Target, a STAS domain-containing protein from Gammaproteobacteria: MVSWPCLLKLEGDDELIYLKDKQDLISECQELIFSDDDHVIDSSGLSYIIKTSLNELTLVDNQKIFTVEQVTDLIRSHEFNKAEVCLTKIYFETTSDAIESLNS

Starting nanobody (VHH), numbered sequentially rather than by an antibody scheme: QVQLQESGGGLVQAGGSLRLSCAASGSSIRGYSVGWYRQAPGKEREFVAAINEDGSPKYRDSVKGRFTISRDNAKNTVYLQMNSLKPEDTAVYYCAAFTLEDGTIKMYWGQGTQVTVSS

Co-folded model of the target and the binder:
Amino acid sequence: MVSWPCLLKLEGDDELIYLKDKQDLISECQELIFSDDDHVIDSSGLSYIIKTSLNELTLVDNQKIFTVEQVTDLIRSHEFNKAEVCLTKIYFETTSDAIESLNS
Amino acid sequence: QVQLQESGGGLVQAGGSLRLSCAASGSSIRGYSVGWYRQAPGKEREFVAAINEDGSPKYRDSVKGRFTISRDNAKNTVYLQMNSLKPEDTAVYYCAAFTLEDGTIKMYWGQGTQVTVSS
Repeated sequence: MVSWPCLLKLEGDDELIYLKDKQDLISECQELIFSDDDHVIDSSGLSYIIKTSLNELTLVDNQKIFTVEQVTDLIRSHEFNKAEVCLTKIYFETTSDAIESLNS
Repeated sequence: QVQLQESGGGLVQAGGSLRLSCAASGSSIRGYSVGWYRQAPGKEREFVAAINEDGSPKYRDSVKGRFTISRDNAKNTVYLQMNSLKPEDTAVYYCAAFTLEDGTIKMYWGQGTQVTVSS
């Protein structure tokens, strides 16, 4: 079961996309063509690839678990890409807190 | 399941306008987020505009201000009003309806309608 919220990471892009719920994922699916190198990380740190077959799109367990440190590193890259200022120390206690920080 | 048919395409001079319709049958469009996509020869399909269930629209940057997406749930139809058309808007335009069924995102595509903008 996917734990919301999630983040969406597109291969080759340091900008992360906050997904509050499944409806946000539908909204992104309308704009994007996904590849097997793109993935979703849920609030538990579980990773999913995005499978498109014929007329449906599913999240498929990637058999990979991201630690809070790995998710924090993604957020550090995201914040560096967004800002010209030096990075401050960015730390999170849980993966859920880290993902929620993307909610503008 | 929903079935979609686009109409309203054709040949138009640059600067002109067209209104595309995406008529749904088989079920109500009310529960769907609907988008328009286009594909020019030799290019990948690209997003143009979408409208969610509550009527909130979004647009590709290159069409923002020129195109308007709308929905009429009573007529079971989604529209794309295309103004100030440019030759680069030439493509086959597809509509697609998106919904959640049994924990998956289902996508239902129309057959496409040709839009040709001449200089």

The structures and binding outcomes here are predictions, with no experimental measurements behind them.

## Step 1: T99I

Once the T99I edit in CDR3 is made, binding is expected to stay level with the starting design. Isoleucine keeps threonine's branched shape but gives up the hydroxyl for more hydrocarbon. Neither version can be placed reliably on the target, so there are no contacts to interpret. The starting design remains the current lead.

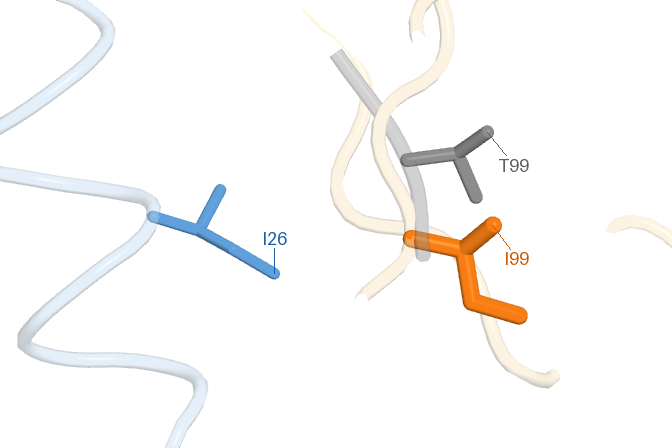
Binder edit T99I with target I26, showing the old side chain in gray, the new one in orange and the target residue in blue. These views use one predicted model apiece and draw its polar contacts as dashes; the text follows the consensus of the predictions, so the two can differ.

## Step 2: K106I

Flagging K106I in CDR3: probably looser than the current lead. A flexible, positively charged side chain becomes a shorter hydrophobic one. The binding geometry is uncertain both before and after, so the loss cannot be traced to a particular interaction. The binder keeps K106.

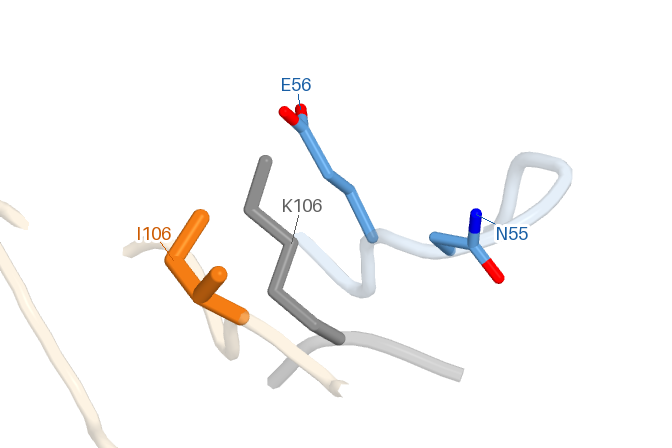
Binder edit K106I, shown with target N55 and E56.

## Step 3: F98R

Variant F98R gives a predicted affinity loss. The edit trades an aromatic ring near the start of CDR3 for a long, charged side chain. Arginine is generally harder to bury than phenylalanine, but neither design yields a dependable complex against which to check that explanation. F98 stays in the binder.

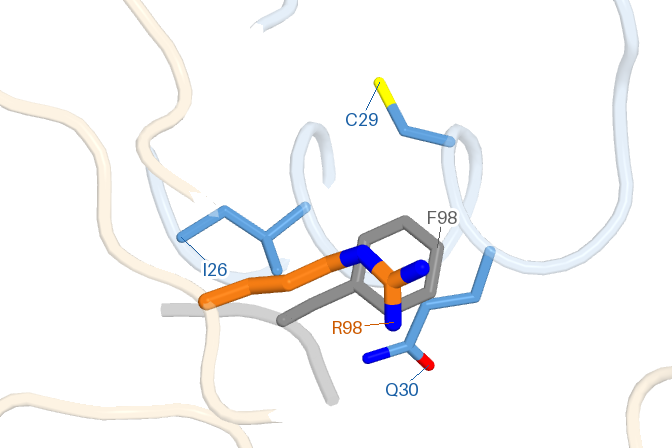
Binder edit F98R, shown with target I26, C29 and Q30.

## Step 4: M107I

With M107I in place in CDR3, predicted binding is far stronger than for the current lead. The methionine version has no well-defined position on the target, while the isoleucine version settles into one. Binder I107 makes a backbone-to-backbone hydrogen bond with N55, in a target loop, and rests against both N55 and the adjoining strand residue E56.

Methionine has the same backbone groups, so the side chain presumably decides whether they line up. Isoleucine branches at its beta carbon, is less flexible and favors an extended backbone, which may hold this stretch of CDR3 in a shape suited to pairing. M107I is carried forward.

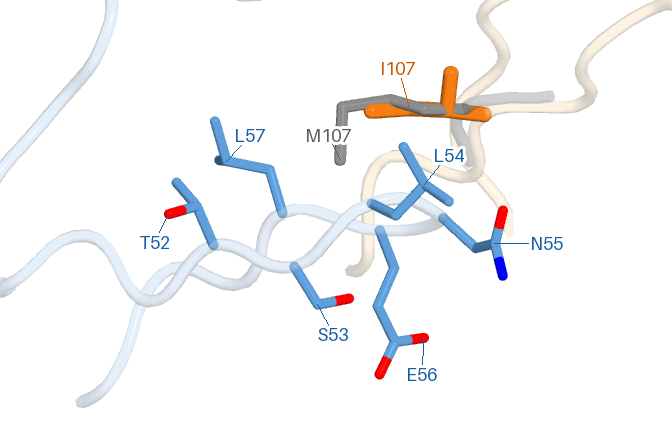
Binder edit M107I, shown with the target stretch from T52 to L57.

## Step 5: I107P

Once I107P is introduced, binding is expected to fall far below that of the current lead. Binder I107 hydrogen-bonds to target N55 and touches N55 and E56, whereas the proline variant has no reliable placement at all. Proline lacks a backbone NH, and its ring restricts the backbone angles. Either feature could interfere with pairing along the target. The edit is dropped.

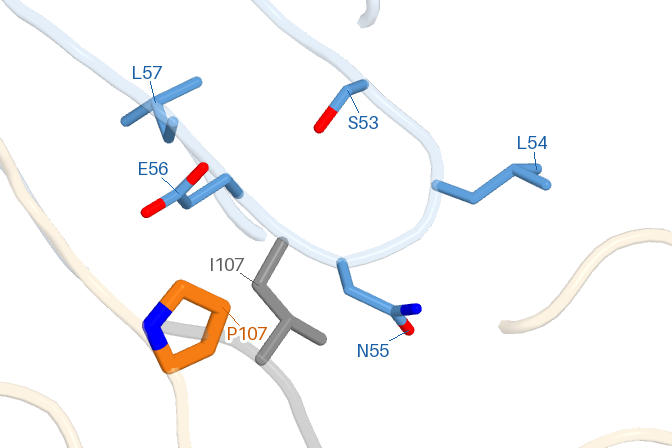
Binder edit I107P, shown with target residues S53 through L57.

## Step 6: I107F

Flagging I107F: probably much looser than the current lead. The defined complex, with binder I107 seated against target N55 and E56, again gives way to an uncertain one. Phenylalanine is hydrophobic and has an ordinary backbone, so those properties alone appear insufficient. Its broad ring may fit poorly where the compact isoleucine sits. I107 is retained.

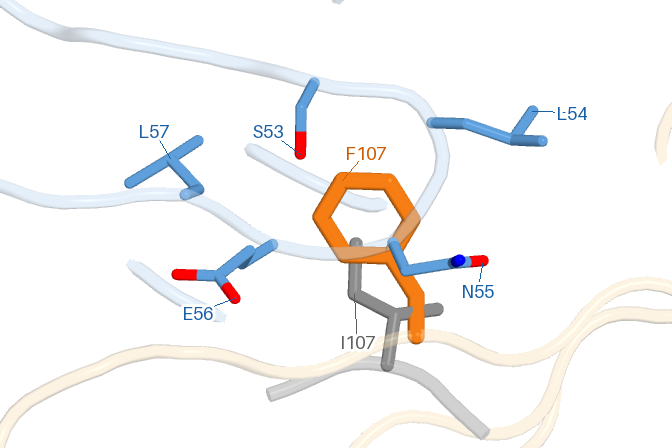
Binder edit I107F, shown with target residues S53 through L57.

## Step 7: I107H

Variant I107H gives a large predicted affinity loss. A polar ring replaces the aliphatic side chain beside target N55 and E56, and the binder can no longer be positioned with confidence. Methionine, proline, phenylalanine and histidine differ widely in chemistry, yet all fare poorly here, which suggests that isoleucine's particular shape matters. The current lead is unchanged.

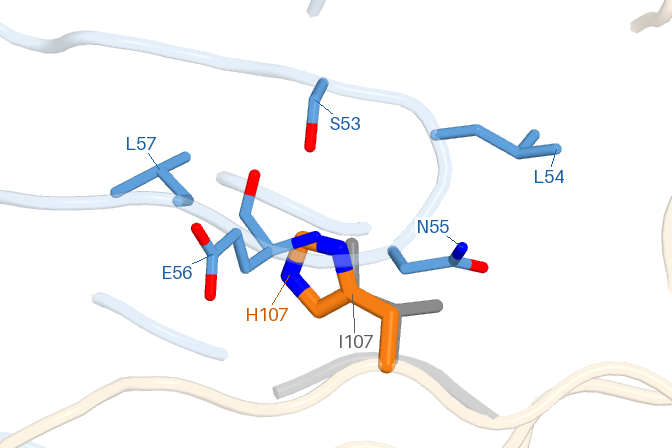
Binder edit I107H, with the variant laid onto the earlier design's pose and target residues S53 through L57 drawn.

## Step 8: L100M

With L100M in place in CDR3, modelled binding is stronger than for the current lead. Binder L100 lies against K22 of the target helix. Methionine keeps that contact and also reaches L25, plausibly because its longer, unbranched chain can slide along the hydrocarbon part of the lysine toward more nonpolar surface.

Contacts appear elsewhere too. Binder E53 meets target Q23, binder I105 meets target C29, and binder G103 forms a backbone hydrogen bond with target L59. The gain may therefore reflect better seating of the whole loop as well as local packing. L100M joins M107I in the current lead.

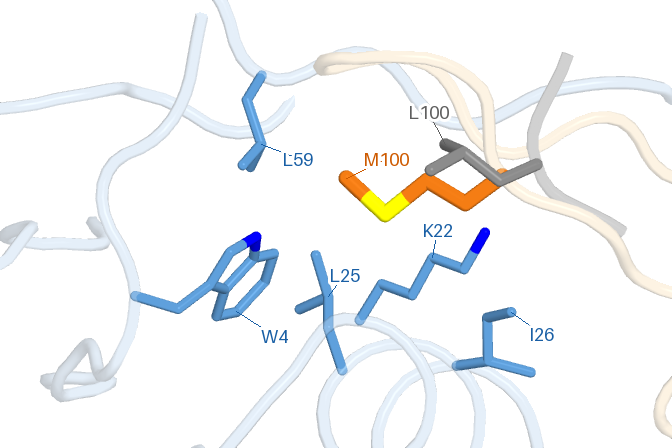
Binder edit L100M, shown with target W4, K22, L25, I26 and L59.

## Step 9: T104A

Once T104A is made in CDR3, binding is expected to decrease relative to the current lead. Binder T104 touches E56 on the target strand, and alanine touches both E56 and T58. Elsewhere, binder K106 gains contact with target E56, while binder K58 loses its packing against target S27.

These mixed changes do not clearly explain the loss. One possibility is that beta-branched threonine supports an extended backbone better than alanine does. T104 stays.

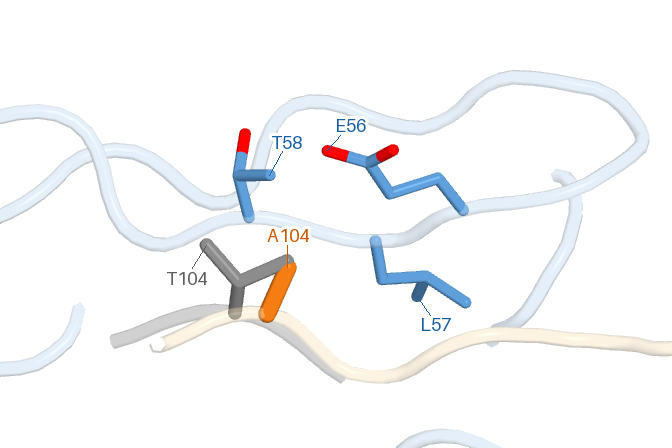
Binder edit T104A, shown with target E56, L57 and T58.

## Step 10: G103L

Flagging G103L in CDR3: probably much tighter than the current lead. Glycine offers only its backbone hydrogen bond to target L59. Leucine preserves that bond and lays a side chain against Y48 and L59, both on target strands.

An aromatic ring and an aliphatic side chain make a natural resting place for leucine. The likely benefit is burial of nonpolar surface that glycine leaves uncovered, perhaps helped by a less mobile backbone. G103L is carried forward with L100M and M107I.

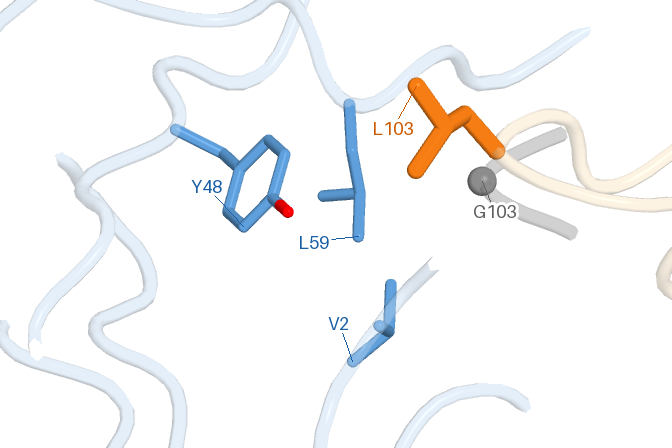
Binder edit G103L, shown with target V2, Y48 and L59.

## Step 11: I107A

Variant I107A gives a large predicted affinity loss. Alanine keeps the backbone hydrogen bond to target N55 but loses isoleucine's packing against that residue. A new contact between binder K106 and target E56 does not make up the difference.

Because the hydrogen bond survives, this variant points to the side chain itself. A methyl group seems too small to provide the packing or the backbone bias of isoleucine, while the earlier variants show that bulk alone does not suffice. The current lead keeps I107.

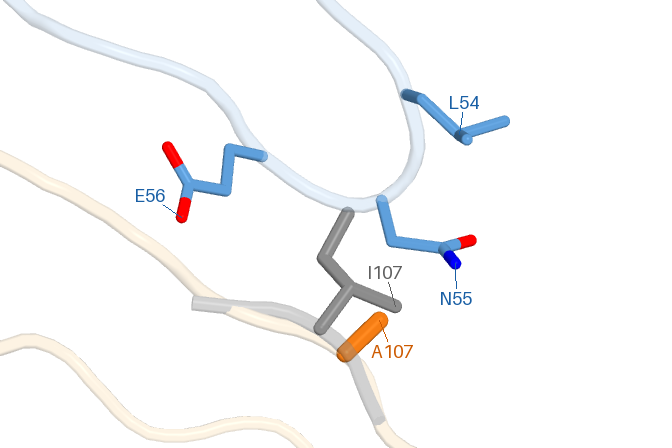
Binder edit I107A, shown with target L54, N55 and E56.

## Step 12: I105W

With I105W in place in CDR3, computed binding is far weaker than for the current lead. Binder I105 nestles between the target helix (L25, I26, C29) and strand residue L57, with which it also shares a backbone hydrogen bond. Tryptophan keeps that bond and the L25 and L57 contacts, but trades I26 and C29 for W4, K22 and L59, and the binder shifts on the target.

In the new arrangement, binder S33 hydrogen-bonds to target K22, binder A50 touches target Q23, and binder K58 forms a salt bridge with target D24. Meanwhile, the binder framework loses the hydrogen bond from Y37 to the target Q30 backbone, along with the packing of F47 against target Q30 and E31. The indole is probably too large for this site, and the new contacts apparently cannot repay the displacement. The edit is dropped.

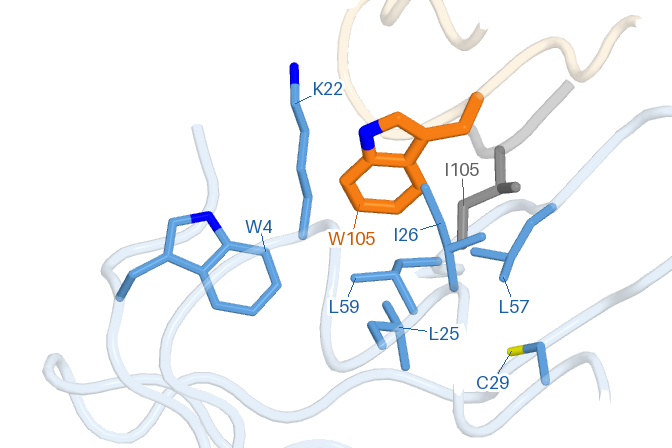
Binder edit I105W, shown with target W4, K22, L25, I26, C29, L57 and L59.

## Step 13: E53H

Once E53H is introduced in CDR2, binding is expected to stay level with the current lead. Binder E53 both touches and hydrogen-bonds to Q23 on the target helix, and histidine keeps the contact without the bond. That bond seems to add little, as is common where water can compete for polar groups. The current lead retains E53.

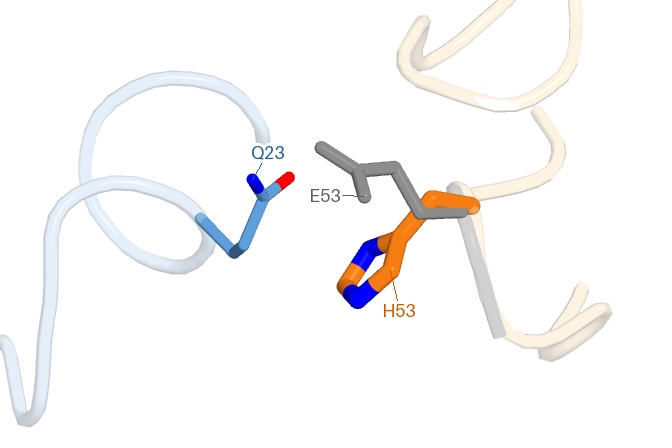
Binder edit E53H, shown with target Q23.

## Step 14: M100L

Flagging M100L, a return to the starting residue: probably looser than the current lead. Binder M100 now contacts target W4, K22 and L25, whereas leucine reaches only K22. This repeats the comparison of step 8 with binder L103 present, and it supports the inference that methionine's reach toward the hydrophobic residues is what helps. M100 stays.

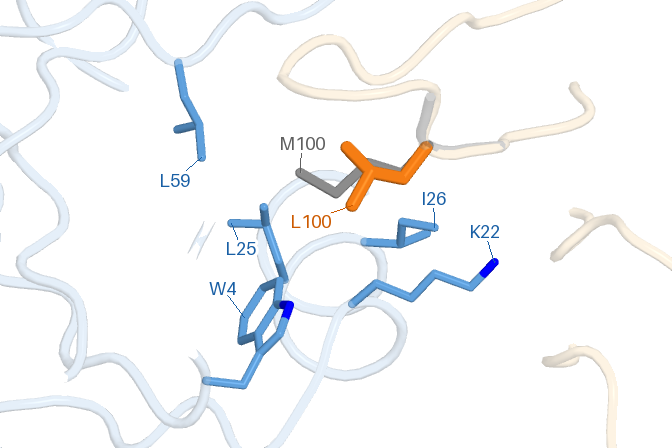
Binder edit M100L, shown with target W4, K22, L25, I26 and L59.

## Step 15: K106R

Variant K106R comes out at predicted affinity parity. Binder K106 only grazes target N55 and E56. Arginine forms a salt bridge with E56, but the current lead's hydrogen bond between binder T104 and target T58 disappears. The two changes may cancel, or a surface salt bridge may simply be worth little.

Lysine and arginine thus look interchangeable, while isoleucine is disfavored in step 2, although that comparison uses the starting design. K106 is kept.

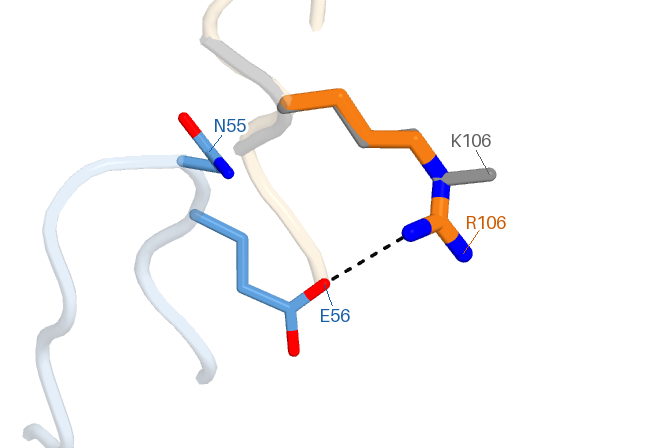
Binder edit K106R, shown with target N55 and E56.

## Step 16: L103F

With L103F in place, predicted binding is about the same as for the current lead. Phenylalanine preserves leucine's contacts with target Y48 and L59 and the backbone bond to L59, and extends to target M1 and V2. Those residues lie in a loop at the start of the chain and may be too mobile to contribute much. Covering Y48 and L59 appears to be the useful part, and leucine already does so. L103 stays.

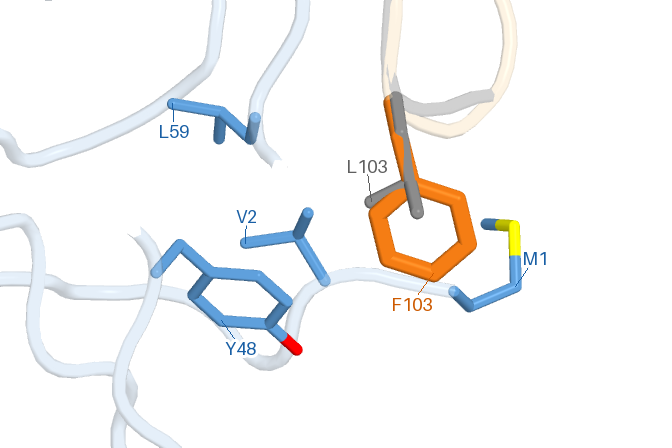
Binder edit L103F, shown with target M1, V2, Y48 and L59.

## Final design

The best design carries L100M, G103L and M107I. It is predicted to bind far more strongly than the starting nanobody, and its interface is modelled with confidence.

Final sequence: QVQLQESGGGLVQAGGSLRLSCAASGSSIRGYSVGWYRQAPGKEREFVAAINEDGSPKYRDSVKGRFTISRDNAKNTVYLQMNSLKPEDTAVYYCAAFTMEDLTIKIYWGQGTQVTVSS

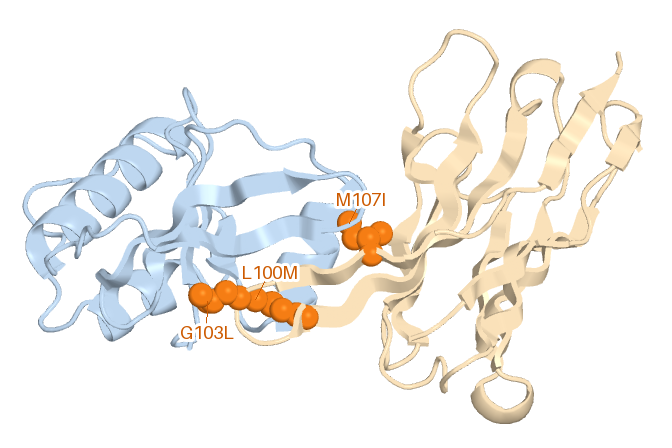
The whole final complex, with the target in pale blue, the binder in pale orange and the side chains that differ from the start as orange spheres.

## What this target wants from a binder

The predictions favor a CDR3 that runs along the target strand and its preceding loop, with the backbones of binder residues 103, 105 and 107 bonded to those of target L59, L57 and N55. Hydrophobic side chains of suitable shape complete the fit. Position 107 favors isoleucine over every alternative tried, and I105 fills the space between helix and strand. Position 103 takes leucine or phenylalanine to cover target Y48 and L59, and position 100 favors methionine's reach to target W4 and L25. Threonine is preferred to alanine at 104.

The target helix supplies a second contact surface. Binder F98 lies against target I26 and Q30, binder S33 and Y37 hydrogen-bond to Q30, and binder F47 covers Q30 and E31. Binder K58 bonds to target S27 and pairs with E31, while away from the helix, framework W109 bonds to the target L54 backbone. Of these binder positions only 98 is edited, so the importance of the others rests on the modelled structure alone.

The predictions tolerate histidine at 53 and arginine at 106 without rewarding either. They argue against proline, phenylalanine, histidine, methionine or alanine at 107, tryptophan at 105, glycine at 103 and leucine at 100, and, in the starting design, against F98R and K106I. Added contacts are favored when they cover the target's nonpolar helix and strand surface while leaving the backbone pairing and framework contacts in place.